User: How can a nanobody grip a surface where exposed hydrophobic side chains lie among charged ones? The target is a helix-turn-helix domain-containing protein from Francisella.

Target sequence: MKSKTQMILEHLQRGDTLSTWEAIQLYKSTRLPAVVKVLSNRGYQIENISPSKNRFGVYRLIKSKNNQTQH

Starting nanobody: QVKLQQSGGGLVQPGGSLRLSCAASESITGINIMGWYRQAPGNQRELVATITNGGDTNYADSVKGRFTISRDNAKNTVYLQMNNLEPGDTAVYYCNLLRFPSSSNVERYWGQGTQVTVSS

Computed backbone of the complex, before any changes:
């Protein structure tokens, strides 16, 4: 049984954008910004490309996990 | 409802350039994101570049510095200028329009795709 977080990660990994509204419709996830924060803390680079960020999100994955610290 | 008419693909040698065009059948001055995606055989679809109605752009890391997205609202058209092309850029390129009639709605439209092939 896949979590909503895992389903959302797989959606983004397919190369598709995901809006706040679509996360509710497709995955019953009313907390997409929180899911994105969880994924970002795990090292995924996710950008919000919304034309109106104060009203809704549109997220995309930049590909693979981000290196947190490199010297 | 909105038709996206793509043009400009083809075969090019490594190091060459192409310009892709995508014309929308309706005005693109409202709240929207236009962009380009690509998909090579055996790979997942990749977002290449986006541009908002306000002109803010985003690029995949793999194309930064080589590709430039722009829009001409008077012509309802978005462009992708692709320079210094590499074999890894070979894919079908799709134009995409996301319209946001409200904060709780999104409309998605896709062009038919244009093949870009980079090969000697």
């Amino acid at each position: 049984m896949k979590s909503k977080t895992q389903m959302i990660l797989e959606h983004l990994q397919r190369g598709d954008t995901l809006s706040t509204w679509e996360a509710i419709q497709l995955y019953k996830s009313t907390r997409l910004p929180a899911v994105v924060k969880v994924l970002s803390n795990r090292g995924y680079q996710i950008e919000n490309i919304s034309p109106s960020k104060n009203r809704f999100g549109v997220y995309r994955l930049i590909k693979s996990k981000n290196n947190q610290t490199q010297h | 409802q909105v038709k996206l008419q793509q043009s400009g693909g083809g075969l090019v040698q490594p190091g060459g350039s192409l310009r892709l065009s995508c014309a929308a059948s309706e005005s693109i001055t409202g709240i929207n994101i236009m962009g380009w995606y690509r998909q090579a055989p055996g790979n997942q679809r990749e977002l290449v570049a986006t541009i908002t109605n306000g002109g803010d752009t985003n690029y995949a890391d793999s194309v930064k510095g080589r590709f430039t997205i722009s829009r001409d609202n008077a012509k309802n058209t978005v462009y992708l200028q692709m320079n210094n092309l590499e074999p890894g850029d070979t894919a079908v390129y799709y134009c995409n329009l996301l319209r946001f009639p409200s904060s709780s709605n999104v409309e998605r439209y896709w062009g038919q795709g244009t093949q870009v092939t980079v090969s000697s």

Reply: It has to cover the nonpolar groups while leaving the charges with partners or water. In the starting model, binder I31 and I33 in CDR1, T50, T52 and N58 in CDR2, and F100 in CDR3 cover a patch formed by target I49, P51, F56 and V58. Binder R45 and R108 pair with target D16 and E22, respectively. Numbering is sequential along each chain and follows no antibody scheme. All structures and binding effects here are model predictions, so experiments might show something different.

User: What does R108→I do in the binder's CDR3?

Reply: It is expected to reduce affinity greatly. The arginine forms a salt bridge with target E22 and hydrogen bonds to the side chain and backbone of target T17. Isoleucine's side chain can do neither, and the candidate has no reliable predicted placement on the target.

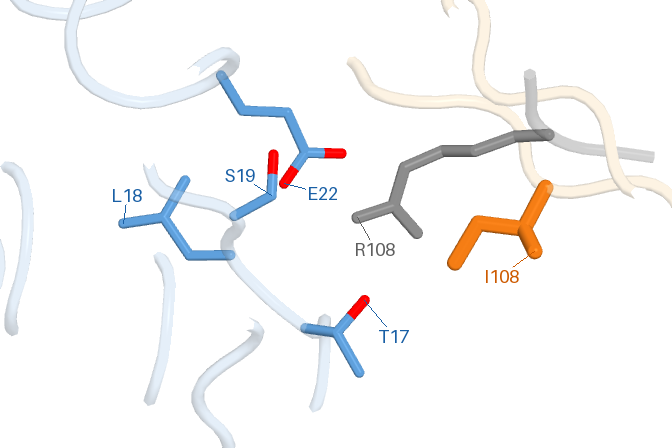
R108→I beside target T17, L18, S19 and E22, with the old side chain gray, the new one orange and target residues blue. Throughout, dashed lines are the polar contacts of just the one model drawn; the text follows the consensus of the predictions, so the two can differ.

User: What about N58→T in CDR2?

Reply: This change is expected to enhance affinity. Asparagine rests against target I49, whereas threonine meets both I49 and target R60. Its branched, methyl-bearing side chain may fit this partly nonpolar spot more closely. This candidate becomes the working design.

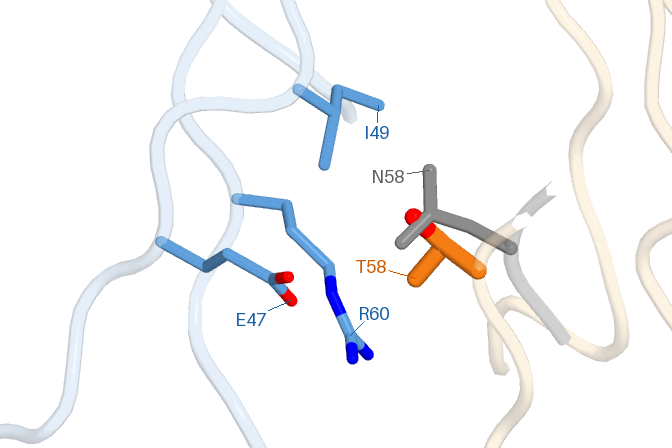
N58→T with target E47, I49 and R60.

User: And F100→L in CDR3?

Reply: A large reduction in affinity is expected. The phenylalanine lies against target P51, F56 and V58, and with leucine the model finds no convincing complex. Leucine is still hydrophobic, so the patch probably needs the ring's size or flat shape as well.

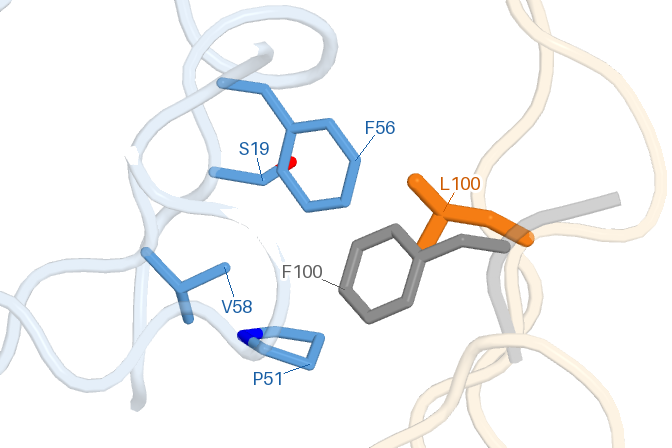
F100→L laid onto the earlier pose, near target S19, P51, F56 and V58.

User: How does Y59→P in CDR2 fare?

Reply: It is expected to reduce affinity. Tyrosine only grazes target R60, and proline makes no lasting contact. With so little contact to lose, the cause may be proline constraining the backbone next to binder T58.

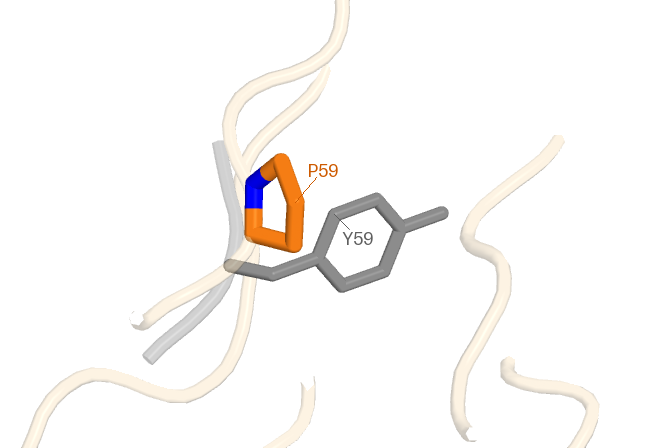
Y59→P, with no target residue close enough to be drawn.

User: What happens with V106→M in CDR3?

Reply: Affinity is expected to fall. In the working design, valine touches target W21 and E22, while methionine keeps only E22. A short, branched side chain seems to sit beside the tryptophan better than a long, flexible one.

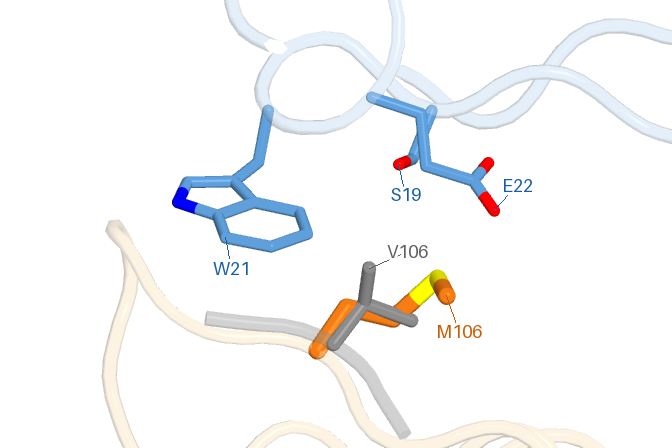
V106→M with target S19, W21 and E22.

User: What if R108→I is made with binder T58 present?

Reply: Again, it is expected to reduce affinity sharply. The bonds to target T17 and E22 lose their donor, and no dependable binding mode emerges. The threonine evidently cannot compensate.

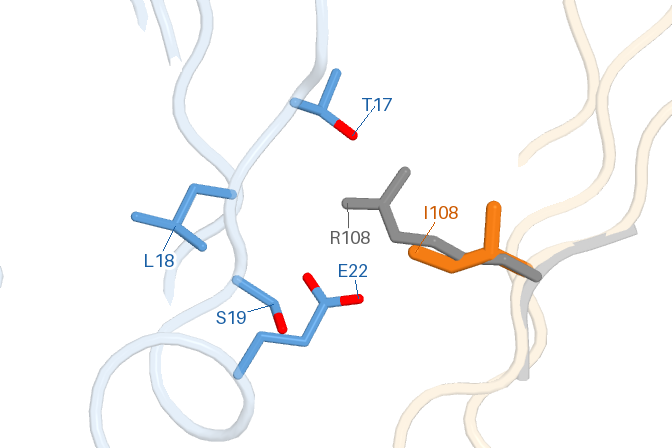
R108→I laid onto the earlier pose, near target T17, L18, S19 and E22.

User: What does S103→L do in CDR3?

Reply: Expected affinity is essentially unchanged. Serine brushes target W21, R55 and F56, and leucine settles more fully against R55 and F56. The added contact brings no clear benefit, so the working design keeps serine.

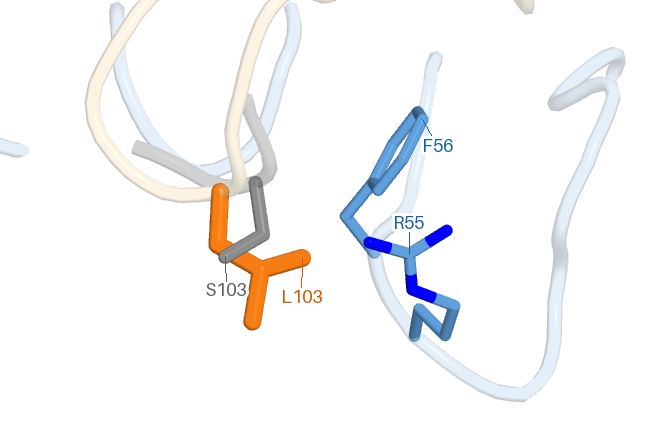
S103→L with target R55 and F56.

User: And N32→R in CDR1?

Reply: This is expected to reduce affinity severely. Asparagine makes only glancing contact with target P51, yet the arginine candidate cannot be placed with confidence. The contacts do not explain so large an effect, though asparagine might help shape the loop between binder I31 and I33.

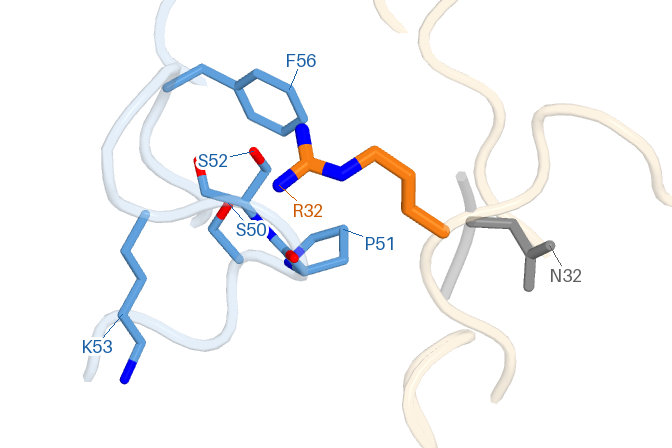
N32→R laid onto the earlier pose, near target S50, P51, S52, K53 and F56.

User: How about S104→G in CDR3?

Reply: Reduced affinity is expected. In the working design, serine makes a backbone hydrogen bond with target W21, but glycine hardly reaches that residue. Its extra flexibility may let the loop slip out of bonding position.

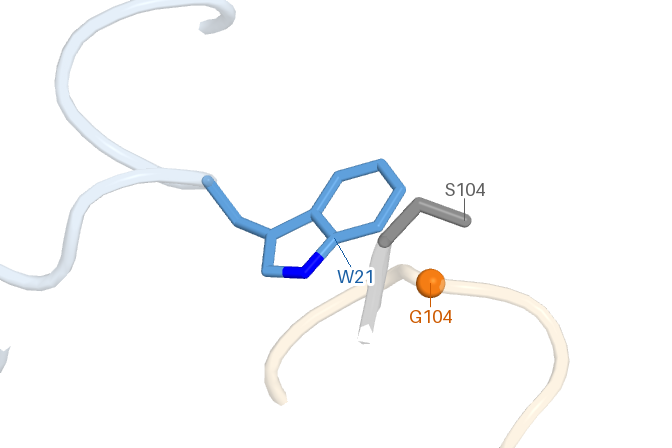
S104→G with target W21.

User: What about T58→N in CDR2 together with S102→G in CDR3?

Reply: The pair is expected to reduce affinity. Restored asparagine keeps target I49 but loses target R60, while binder position 102 skims target R55 either way. Elsewhere, binder T50 gains contact with target I49, and binder S104 loses its hydrogen bond to target W21. Undoing the earlier gain plausibly contributes, but glycine's share cannot be separated.

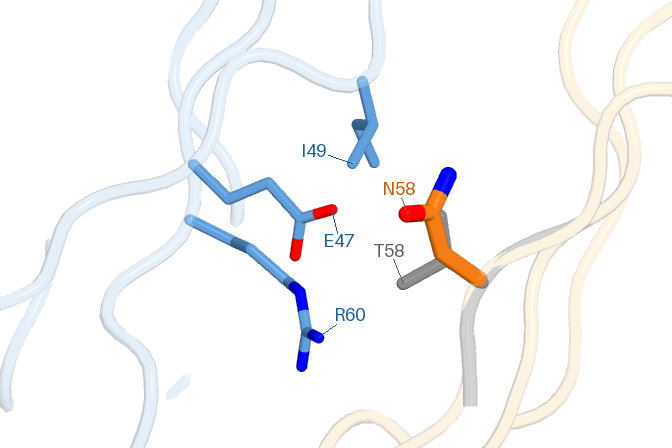
T58→N with target E47, I49 and R60.

User: And F100→R with S103→R?

Reply: Together they are expected to reduce affinity greatly. The ring covering target P51, F56 and V58 is gone, and the model settles on no trustworthy arrangement. Positive charge near target R55 may add repulsion, although this candidate isolates neither change.

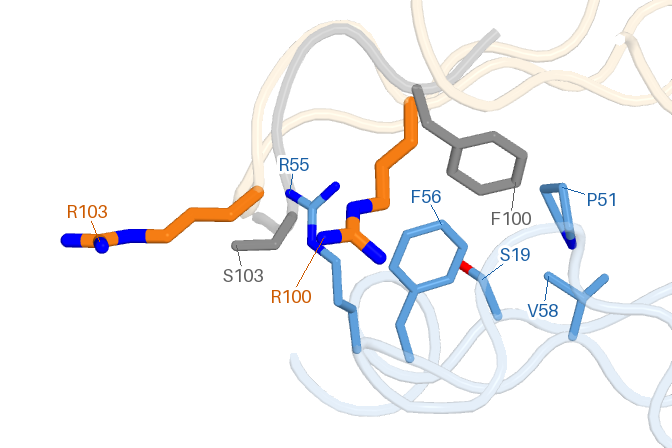
F100→R and S103→R laid onto the earlier pose, near target P51, R55, F56 and V58.

User: What follows from I33→D in CDR1 plus T52→S in CDR2?

Reply: Affinity is expected to drop steeply. Aspartate trades isoleucine's packing against target I49, P51 and V58 for a salt bridge with target R60, and serine gives up threonine's contact with target P51.

The nanobody also shifts. Its F100 and S102 gain backbone hydrogen bonds to target R55, which its S103 now rests against too. Meanwhile, binder I31, T58 and F100 lose target P51, I49 and F56, respectively. The new polar bonds apparently cannot repay the lost hydrophobic cover.

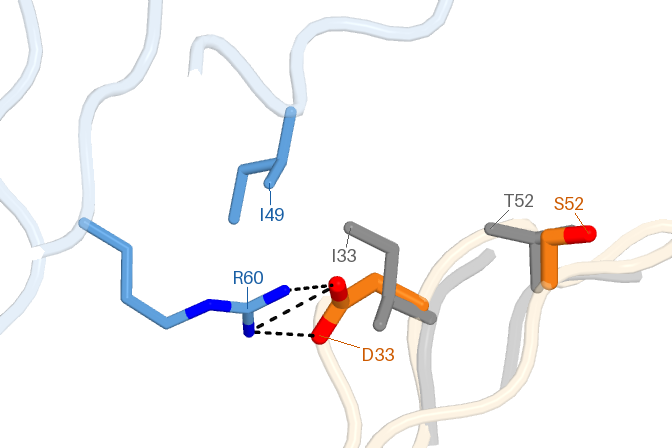
I33→D and T52→S near target I49 and R60, with the old binder laid onto the new pose.

User: How does N32→I combined with F100→L do?

Reply: It is expected to reduce affinity heavily. The changes replace a light contact with target P51 and the ring over target P51, F56 and V58, leaving the binding mode uncertain. F100→L does similar damage alone, so this says little about isoleucine except that it offers no rescue.

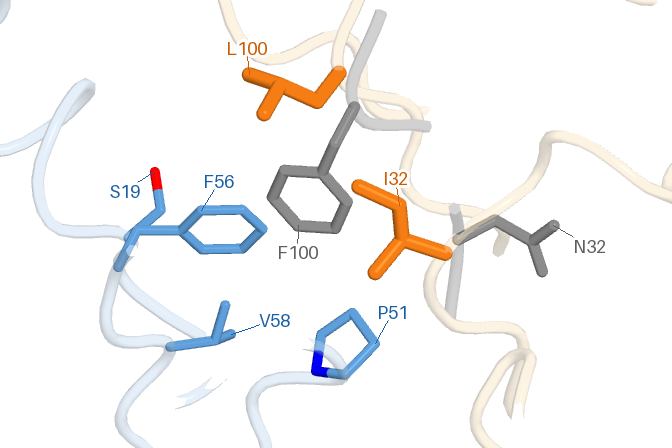
N32→I and F100→L laid onto the earlier pose, near target S19, P51, F56 and V58.

User: What about F100→H?

Reply: Here too, a large reduction in affinity is expected. Histidine keeps a flat ring, but no credible complex results. It is smaller and more polar than phenylalanine, which probably suits target P51, F56 and V58 poorly.

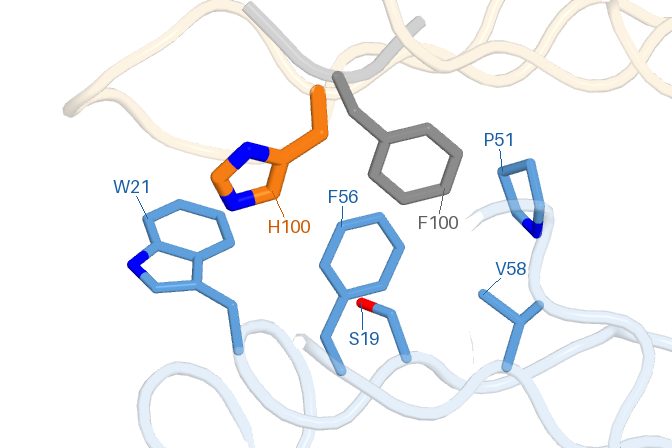
F100→H laid onto the earlier pose, near target W21, P51, F56 and V58.

User: And S104→R?

Reply: Arginine here is expected to enhance affinity. It preserves the backbone hydrogen bond with target W21 and adds packing against that residue. A long side chain with a flat, positive tip can lie favorably along a tryptophan ring, which may explain the gain. R104 joins T58 in the working design.

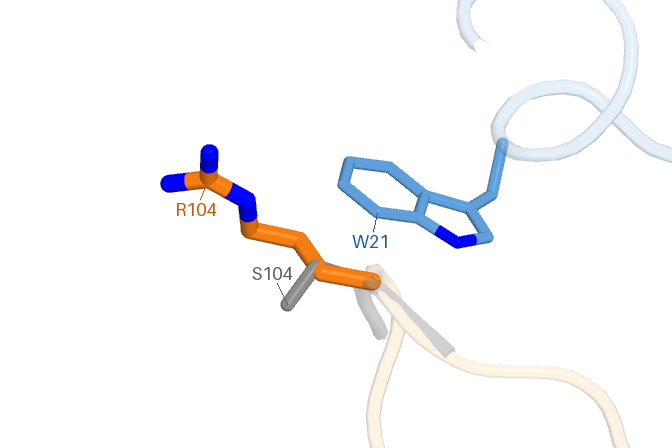
S104→R with target W21.

User: What does F100→R do by itself?

Reply: It is expected to reduce affinity drastically. A charged group replaces the ring against target P51, F56 and V58, and the nanobody has no reliable placement. This suggests the earlier double arginine candidate could have fared as poorly without its change at binder position 103.

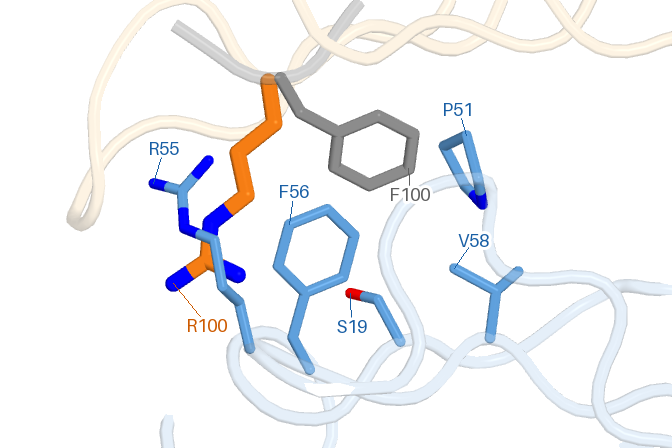
F100→R laid onto the earlier pose, near target P51, R55, F56 and V58.

User: How about N32→G?

Reply: Expected affinity is greatly reduced. Asparagine's contact with target P51 is faint, yet glycine leaves the complex unresolved, as arginine does. Crowding cannot explain both results, so a role in holding CDR1's shape is plausible, though unproven.

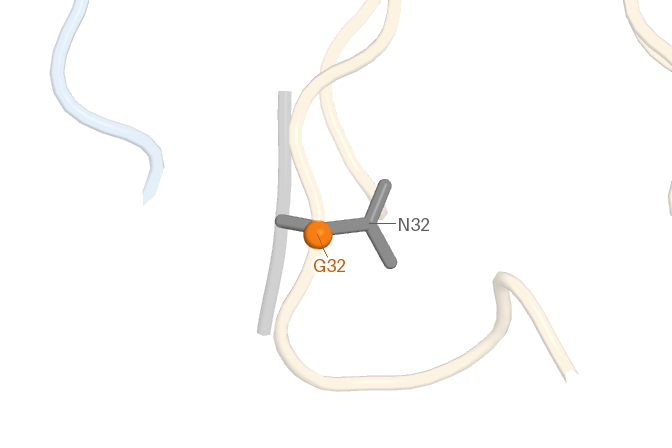
N32→G laid onto the earlier pose, with no target residue close enough to be drawn.

User: What happens with S103→V and N105→A in CDR3?

Reply: This pair is expected to enhance affinity. Valine sits against target R55, where serine only brushes target W21, R55 and F56. Alanine, like asparagine, scarcely meets target W21. The new packing might help, but leucine also adds packing there without benefit, so neither change can take the credit alone. Both enter the working design.

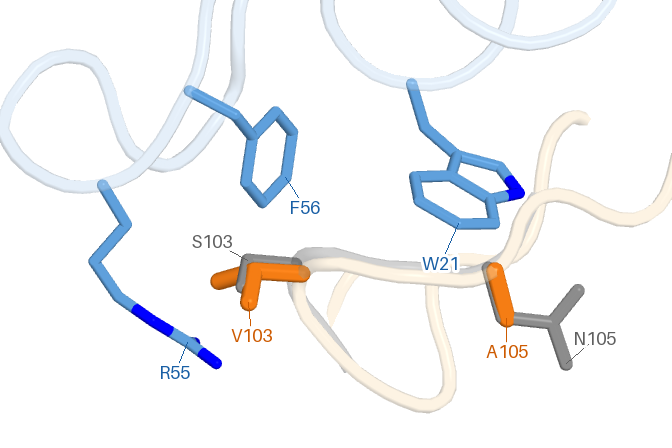
S103→V and N105→A with target W21, R55 and F56.

User: And R108→E?

Reply: It is expected to reduce affinity markedly. Glutamate cannot donate arginine's hydrogen bonds to target T17, and it would bring a negative charge toward target E22. The model gives no convincing bound structure, and arginine stays.

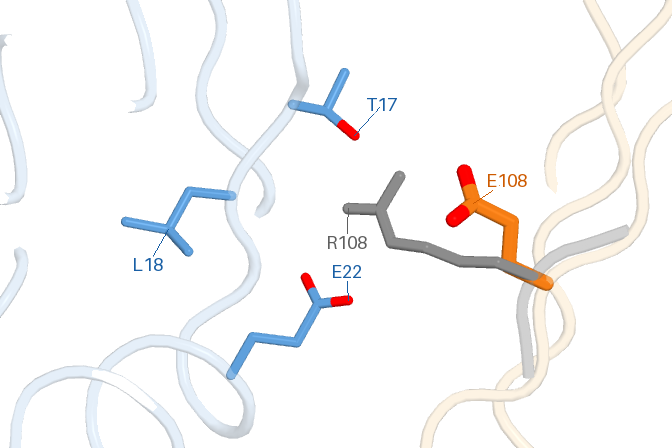
R108→E laid onto the earlier pose, near target T17, L18 and E22.

User: Which design comes out best overall?

Reply: The one carrying N58→T, S103→V, S104→R and N105→A. Together these are expected to enhance affinity greatly over the start, and the interface is predicted with confidence. Binder T58 still meets target I49, although its contact with target R60 no longer stands out.

Final nanobody: QVKLQQSGGGLVQPGGSLRLSCAASESITGINIMGWYRQAPGNQRELVATITNGGDTTYADSVKGRFTISRDNAKNTVYLQMNNLEPGDTAVYYCNLLRFPSVRAVERYWGQGTQVTVSS

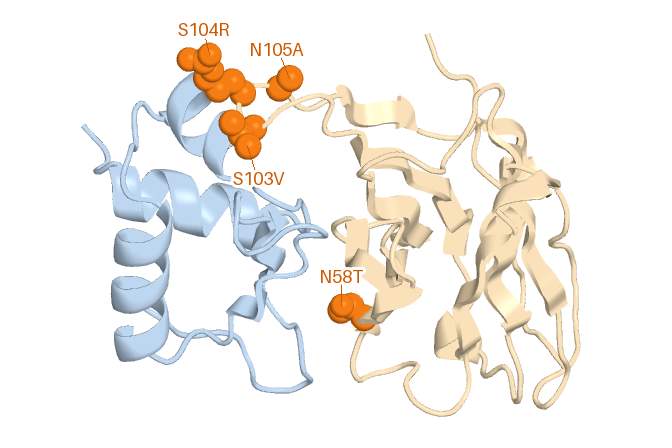
The whole final complex, with the target pale blue, the binder pale orange and side chains that differ from the start as orange spheres.

User: What does this target want from a binder?

Reply: The predictions favor hydrophobic cover over target I49, P51, F56 and V58, supplied by binder F100 and I33 and bordered by I31, T50, T52 and T58. They also favor an arginine at binder 108 to engage target T17 and E22. In the framework, binder R45 pairs with target D16 and binder L47 meets target R60, though no candidate tests either.

Along the binder's CDR3, they favor arginine at 104 against target W21, compact valine at 106, and valine at 103 together with alanine at 105.

They disfavor smaller or more polar replacements for binder F100, loss of the positive charge at 108, and I33→D paired with T52→S. They also argue against proline at 59, glycine at 104, methionine at 106 and replacing binder N32, which appears to matter despite making almost no contact.